Engineer: The site on this Sigma-70 family RNA polymerase sigma factor from Coprococcus comes mixes greasy helical surface with charged and polar side chains, so a binder has to cover the first while accommodating the second. Ours is a 66-residue minibinder with two helices.

The target sequence is MREFSDSEKLERLYELYEQKMYAVAFSILRNEWQAEDAVQDAFVRLLKNIRKLRDLEDEKTRSYVLQTIQSASLDQYRKNQITSNATVPIKDMDFADERDDIMKLVSRLAGDSVLEQILGKLPDSYRDVILFRCVHQLSVKETASVLEIGESLVRKRQQRALKKLRLIIGDDMYAKQKI

The starting binder is MSRRRRRREERLEMLMDRMLEVLMKMVEVLEEEEDGGETEESREEIRQLNEEMRELERRAREVARQ

This is the structural model for those sequences.
Amino acid sequence: MREFSDSEKLERLYELYEQKMYAVAFSILRNEWQAEDAVQDAFVRLLKNIRKLRDLEDEKTRSYVLQTIQSASLDQYRKNQITSNATVPIKDMDFADERDDIMKLVSRLAGDSVLEQILGKLPDSYRDVILFRCVHQLSVKETASVLEIGESLVRKRQQRALKKLRLIIGDDMYAKQKI
Amino acid sequence: MSRRRRRREERLEMLMDRMLEVLMKMVEVLEEEEDGGETEESREEIRQLNEEMRELERRAREVARQ
């Protein structure tokens, strides 16, 4: 039987999940500092239930960890919408070597850099709807709540996003043949 | 040596193609919701496609690690 102290469990959770949690948080927040804060908040939440975690690598623990970071990230996302000053610090991303190393690690861990690249080609409002509906598996109602818009507007943005996404996915398949 | 690197790249590209196919299936599920609305069946389909995507991510990471 493996028996870990609470401190050892926390260190193992950090080693196993910190980078995956950061990738989830950054996909939602698109802000390095807020993503780091969301990861820290998520670990505080995980600590409250640390004794319930038995096998740190099983699917139940993995799902719980990912749900926790998703919740923490969406809480911050809603705070950004309320202040109406959702700043995107993309202009500060001038090819920093440390930032490049982080993005390489995210690509390697997720294998889903394809998804992020494809979704990144959408306008932000369309990308966010698809991200929340497909990747984070929110309902239309939950998505509307996070975005602070009506459900009918979520459905309209979804419809338009899906049309653009079909074009983008088709273009990528065609572009591989040209290259 | 270069043959092994090429095989790894081909596996990763094949996994990328499968990820694009899974994403297209998600698009199809959500488009069907335009007619019938969000249902328990459509939510279950999205959940299953996400599980498939996570498996593809795991396999891609394994191939990348060698």
């Amino acid at each position: 039987m493996r028996e870990f102290s609470d401190s050892e469990k926390l260190e193992r959770l950090y080693e196993l999940y910190e980078q995956k949690m950061y990738a989830v948080a950054f996909s939602i927040l698109r802000n390095e500092w807020q993503a780091e804060d969301a990861v820290q908040d998520a670990f505080v939440r995980l600590l409250k239930n640390i004794r319930k975690l038995r096998d740190l690598e099983d699917e139940k623990t993995r799902s719980y960890v990912l749900q926790t970071i998703q919740s923490a990230s969406l809480d911050q996302y809603r705070k950004n919408q309320i202040t109406s000053n959702a700043t995107v610090p993309i202009k500060d991303m001038d090819f920093a070597d440390e930032r490049d190393d982080i993005m390489k690690l995210v690509s390697r861990l997720a294998g889903d850099s394809v998804l992020e690249q494809i979704l990144g080609k959408l306008p932000d409002s369309y990308r966010d709807v698809i991200l929340f509906r497909c990747v984070h598996q929110l309902s239309v109602k939950e998505t509307a709540s996070v975005l602070e818009i009506g459900e009918s507007l979520v459905r309209k943005r979804q419809q338009r996003a899906l049309k653009k996404l079909r074009l983008i996915i088709g273009d990528d398949m065609y572009a591989k043949q040209k290259i | 040596m270069s043959r092994r690197r090429r095989r790894r790249e081909e596996r990763l590209e094949m996994l990328m193609d499968r990820m694009l196919e899974v994403l297209m299936k998600m698009v199809e599920v959500l488009e069907e919701e335009e007619d019938g609305g969000e249902t328990e069946e459509s939510r279950e389909e999205i959940r299953q496609l996400n599980e498939e995507m996570r498996e593809l991510e795991r396999r891609a990471r394994e191939v990348a690690r060698q």

Analyst: All structures and binding effects here are computational predictions, with no experimental measurement behind them. The binder's first helix lays Leu20, Leu23, Met24, Val27 and Leu30 along the target, while Asp17, Glu31, Glu33 and Glu38 form salt bridges. Every residue we mention numbered above 100 is the target's, and the rest are the binder's. Each variant is compared with the reference, the best design so far.

Engineer: Is glutamate 38 to histidine, with arginine 43 to asparagine, favourable for binding?

Analyst: It is predicted to be unfavourable. Glu38, in the loop, pairs with target Arg133 and hydrogen-bonds to the Val140 backbone, while Arg43 bonds to the Gln137 backbone. Neither replacement keeps a steady contact, and the binder shifts. Losing these polar anchors probably explains it.

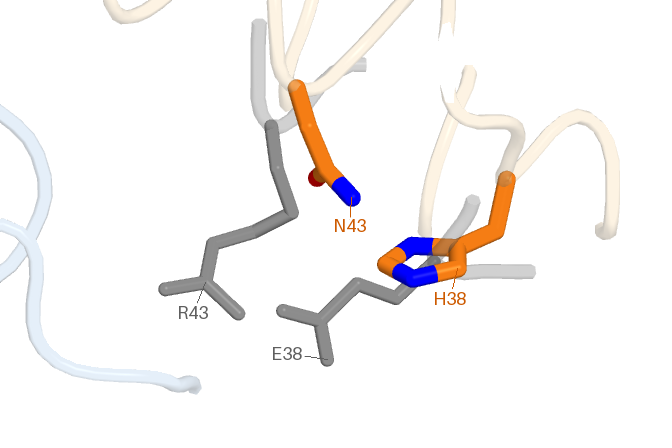
Glutamate 38 to histidine and arginine 43 to asparagine, with old side chains gray and new ones orange; target residues, blue in other close-ups, are too distant to be drawn. Only one of the repeated predictions is pictured each time, with dashes for its possible hydrogen bonds; the description keeps to bonds found in a majority of the models.

Engineer: What is aspartate 17 to glutamate likely to do?

Analyst: Likely nothing, so the reference stays. The longer acid still rests against target Lys176 but loses the salt bridge, which suggests that pairing is dispensable.

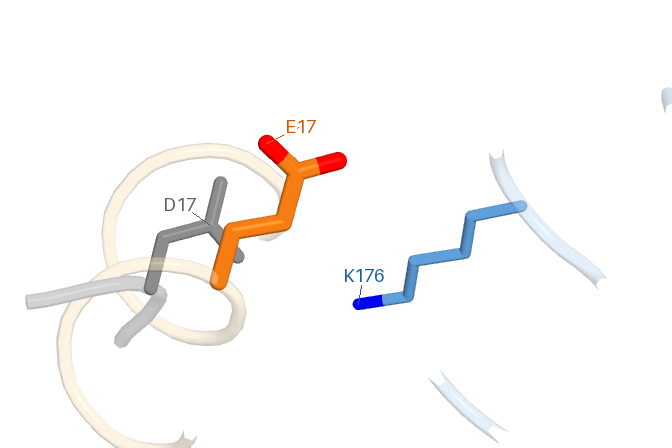
Aspartate 17 to glutamate, beside target Lys176.

Engineer: Summarise the consequence of methionine 16 to tryptophan with leucine 30 to asparagine.

Analyst: Greatly reduced predicted binding. In the reference, Met16 touches target Val114, and Leu30 sits among Arg133, Cys134 and Leu162. The variant has no reliable placement. A bulky ring could crowd the first site, or a polar amide could spoil the second.

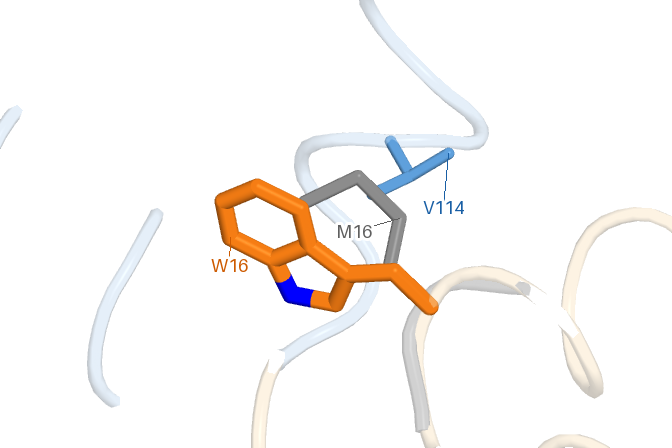
Methionine 16 to tryptophan near target Val114, overlaid on the earlier pose.

Engineer: How does methionine 16 to alanine alone change affinity?

Analyst: It probably raises it, and this becomes the reference. Position 16 trades target Val114 for Val106, and Leu20 gains Met173. Removing methionine may let the helix settle differently, though the contacts do not establish that.

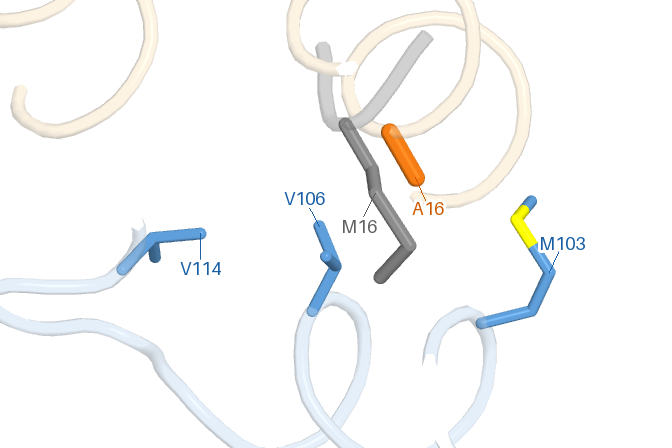
Methionine 16 to alanine, with target Met103, Val106 and Val114.

Engineer: Would methionine 24 to isoleucine with arginine 43 to glutamine be worth keeping?

Analyst: No, predicted binding declines. Ile24 retains target Arg166 and Ile169 and adds Leu165, but Gln43 loses the bond to the Gln137 backbone. The binder shifts, and Leu23 leaves Ile118. Both variants replacing Arg43 move the pose, hinting that its reach matters, though neither isolates it.

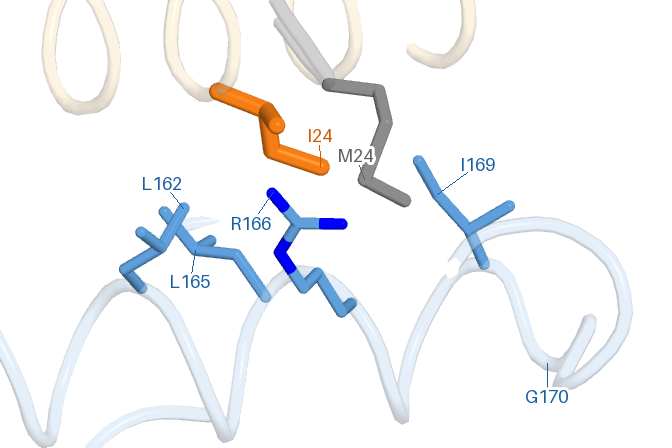
Methionine 24 to isoleucine, with target Leu165, Arg166 and Ile169.

Engineer: Is glutamate 34 to glycine with isoleucine 46 to valine favourable or unfavourable?

Analyst: Unfavourable, by prediction. Glu34 lies against target Gln159, whereas glycine only grazes Arg155. Valine loses the faint contact Ile46 makes with Arg133 and Cys134. Both edits remove surface, and glycine may also loosen the helix.

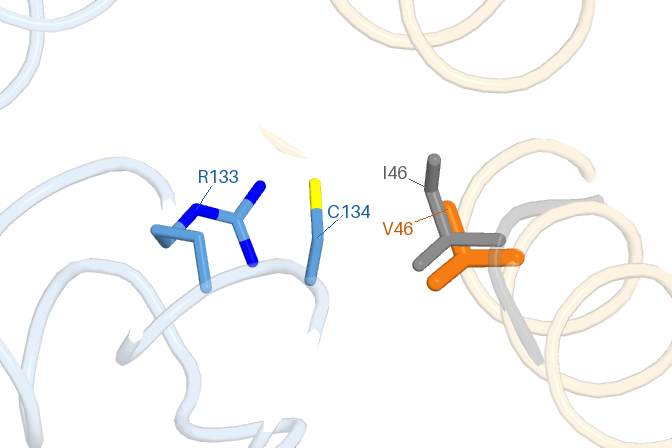
Isoleucine 46 to valine, near target Arg133 and Cys134.

Engineer: What are glutamate 10 to arginine, glutamate 13 to asparagine and glutamate 57 to isoleucine likely to do together?

Analyst: Likely diminish binding sharply. Position 10 stays clear of the target, and position 13 still just brushes Lys176. Glu57 hydrogen-bonds to the Val114 backbone, while isoleucine instead meets Asp112, a poor partner for a hydrocarbon. That may contribute, as may removing three negative charges.

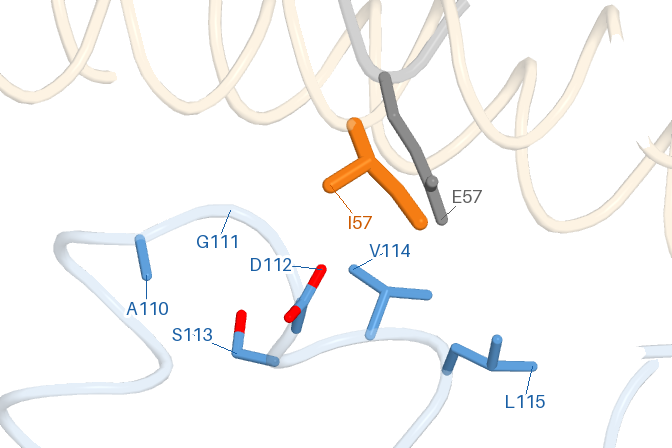
Glutamate 57 to isoleucine, beside target Asp112, Ser113 and Val114.

Engineer: Sum up glutamate 31 to glutamine.

Analyst: Reduced binding is expected. Contact with target Leu162 survives, but the salt bridge to Arg166 becomes a hydrogen bond from a neutral amide. Since the shapes are so similar, the charge appears to matter.

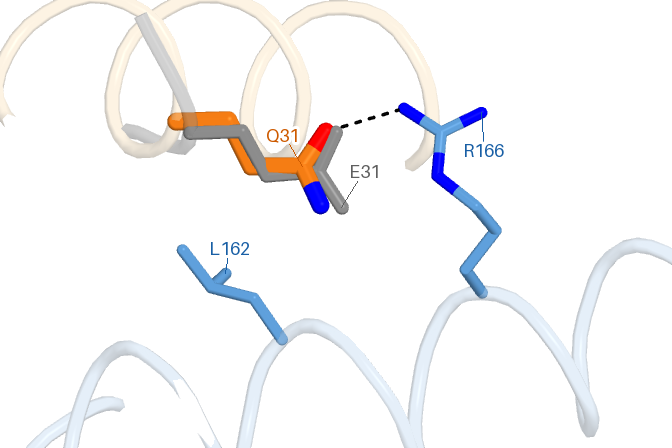
Glutamate 31 to glutamine, with target Leu162 and Arg166.

Engineer: How is affinity changed by aspartate 17 to methionine, methionine 19 to glutamine and isoleucine 46 to methionine?

Analyst: They probably raise it, and all three enter the reference. Met17 exchanges the salt bridge for contact along target Met173 and Lys176. Gln19 keeps Val114, Met46 settles against Cys134, and Leu20 gains Asp172 and Lys176. Broader nonpolar contact is a plausible cause, but no single edit can take the credit.

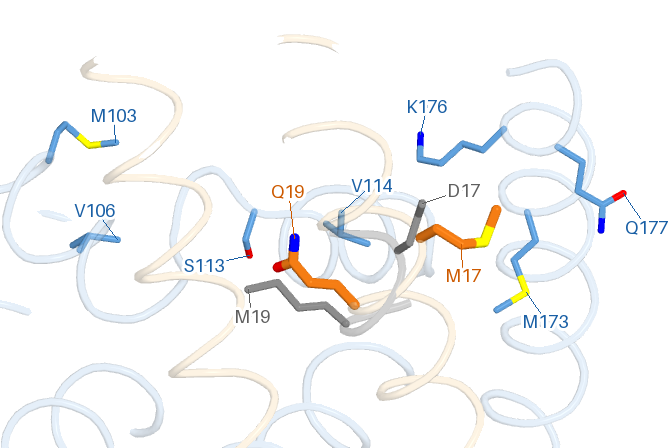
Aspartate 17 to methionine and methionine 19 to glutamine, with target Val114, Met173 and Lys176.

Engineer: Would alanine 16 to methionine, lysine 25 to arginine and glutamate 57 to arginine be worth adopting?

Analyst: No, predicted binding falls steeply, with no dependable docked arrangement. In the reference, Lys25 has no steady contact and Glu57 hydrogen-bonds to target Ser113. Reversing that residue's charge is one suspect, and undoing the helpful alanine edit is another.

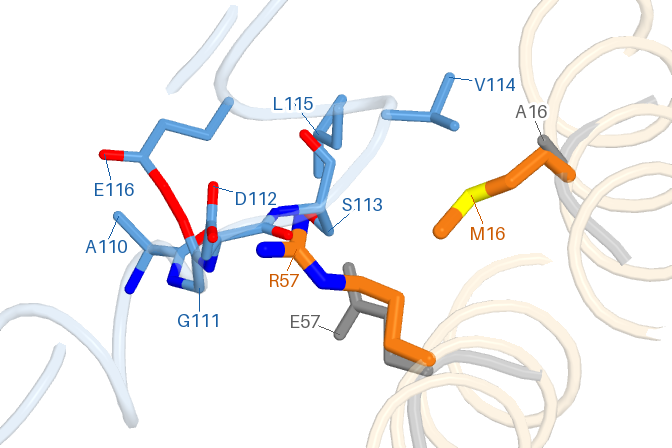
Glutamate 57 to arginine and alanine 16 to methionine, overlaid on the earlier pose, with target Asp112, Ser113 and Val114.

Engineer: Is glutamate 13 to methionine with leucine 20 to lysine favourable or unfavourable?

Analyst: Neither; it looks neutral in the predictions, and the reference stands. Position 13 loses a glancing touch on target Ile179. Lys20 keeps Val114 and Ile118, perhaps through its hydrocarbon stem, but gives up Ile169, Asp172, Met173 and Lys176. Met17 loses its partners too. The contacts do not explain why this costs so little.

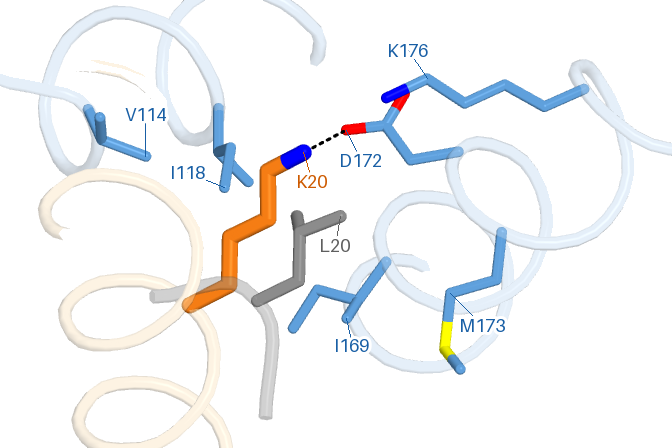
Leucine 20 to lysine, with target Val114, Ile118, Ile169 and Met173.

Engineer: What is the likely effect of leucine 23 to asparagine, leucine 30 to phenylalanine and glutamate 31 to arginine?

Analyst: Likely far weaker binding, and the model cannot place the variant convincingly. Leu23 normally nestles among target Leu115, Ile118 and Ile169, which would suit an amide poorly. Phenylalanine may crowd Leu30's site, and Arg31 would face the like charge of Arg166. Any of these could be responsible.

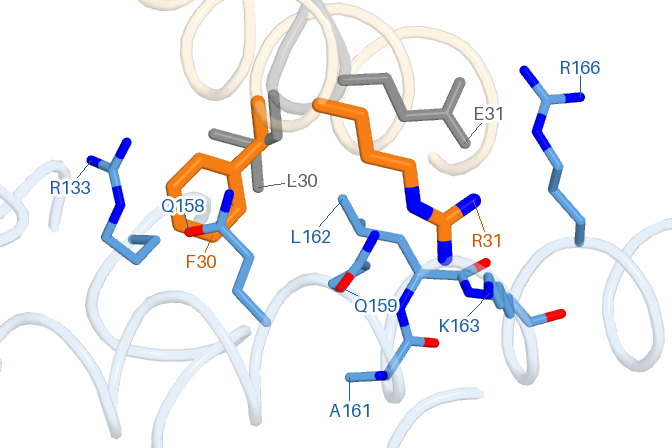
Leucine 30 to phenylalanine and glutamate 31 to arginine, overlaid on the earlier pose, with target Arg133, Leu162 and Arg166.

Engineer: Summarise glutamate 31 to leucine with arginine 47 to isoleucine.

Analyst: Much reduced predicted binding, again without a trustworthy pose. Arg47 only skims target Gln137, while Glu31 holds the Arg166 salt bridge, which leucine cannot make. That fits the glutamine result, although the second edit may contribute.

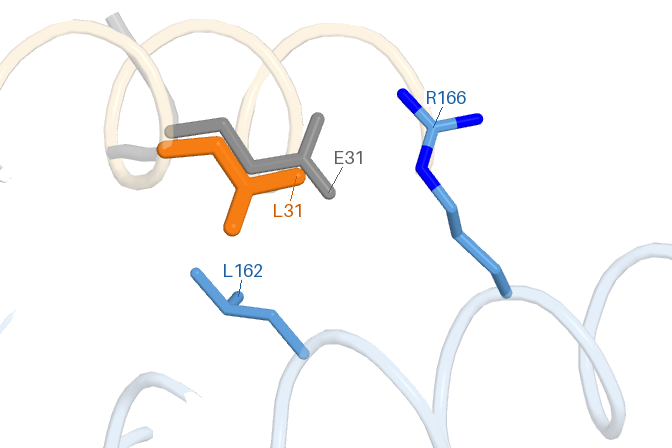
Glutamate 31 to leucine, overlaid on the earlier pose, with target Leu162 and Arg166.

Engineer: How do glutamate 13 to leucine and glutamate 57 to aspartate change affinity?

Analyst: They probably lower it greatly, and the binder's position becomes uncertain. Glu13 hardly meets the target, while Glu57 bonds to Ser113. Aspartate keeps the charge but may fall short of that partner, though this remains an inference.

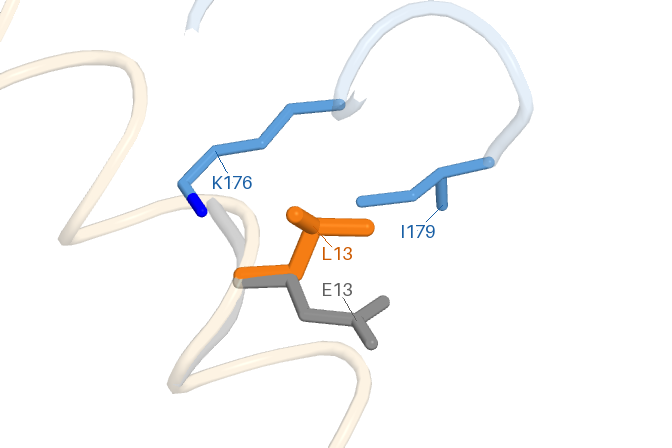
Glutamate 13 to leucine, overlaid on the earlier pose, with target Lys176 and Ile179.

Engineer: Would arginine 18 to glutamine with glutamate 34 to leucine be worth keeping?

Analyst: Yes, predicted binding improves, and both join the reference. Position 18 has no steady contact either way. Leu34 gives up glutamate's hydrogen bond to target Gln158 but lies across Arg155, Gln158 and Gln159, and the Leu30 backbone now bonds to Gln158. Leucine may suit the carbon stems of these polar residues, though it is not tested alone.

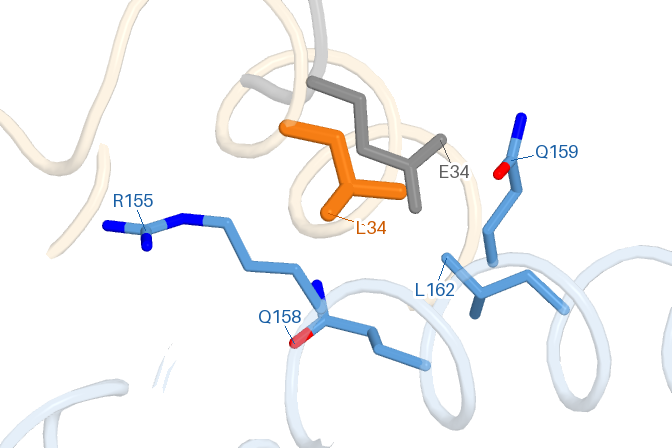
Glutamate 34 to leucine, with target Arg155, Gln158 and Gln159.

Engineer: Is alanine 16 to glutamine favourable or unfavourable?

Analyst: Neither; predicted binding is about the same, so alanine stays. Ala16 now touches target Lys176, and glutamine adds a hydrogen bond to it and contact with Val114, without evident benefit. Position 16 therefore need not be tiny.

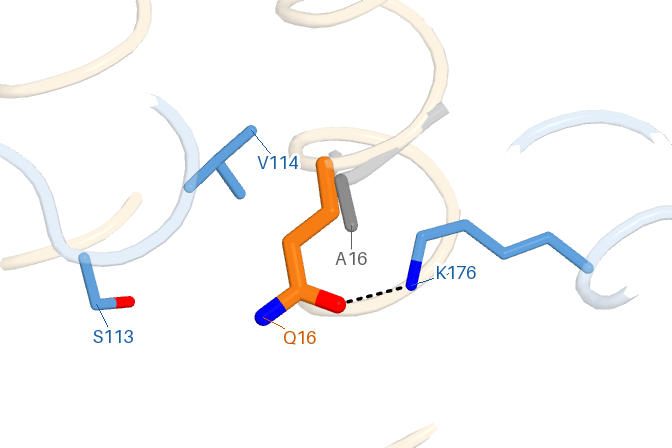
Alanine 16 to glutamine, with target Ser113, Val114 and Lys176.

Engineer: Which design is best overall?

Analyst: The current reference, carrying Ala16, Met17, Gln18, Gln19, Leu34 and Met46. It is predicted to bind far better than the start, with a confidently modelled interface.

Its sequence is MSRRRRRREERLEMLAMQQLEVLMKMVEVLEEELDGGETEESREEMRQLNEEMRELERRAREVARQ

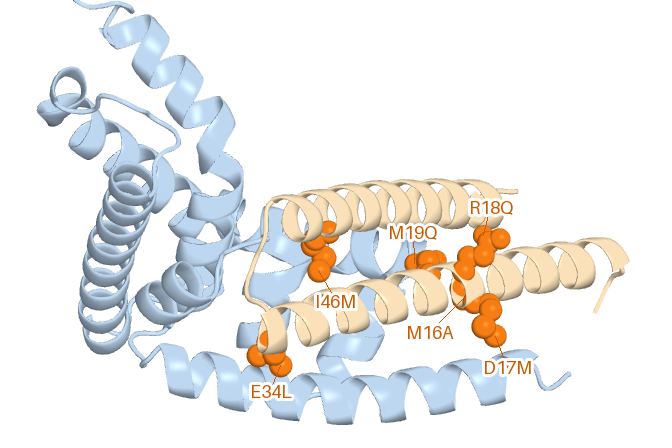
The final complex, with the target pale blue, the binder pale orange and side chains that differ from the start as orange spheres.

Engineer: What does this target want from a binder?

Analyst: The predictions favour a nonpolar stripe of Leu23, Met24, Val27 and Leu30 against target Leu115, Ile118, Cys134, Leu162 and Ile169. Leu20 extends it, though lysine is tolerated there in one paired variant. The designs predicted to improve put alanine at 16, methionine at 17 and 46, and leucine at 34.

The clearest polar preference is for a negative charge at 31, facing target Arg166. On evidence from combined edits, the predictions also favour keeping Glu57 near Ser113 and leaving Glu38 and Arg43 alone. They argue against methionine at 16 and, less certainly, against tryptophan there, glycine at 34, asparagine at 23 or 30, and phenylalanine at 30.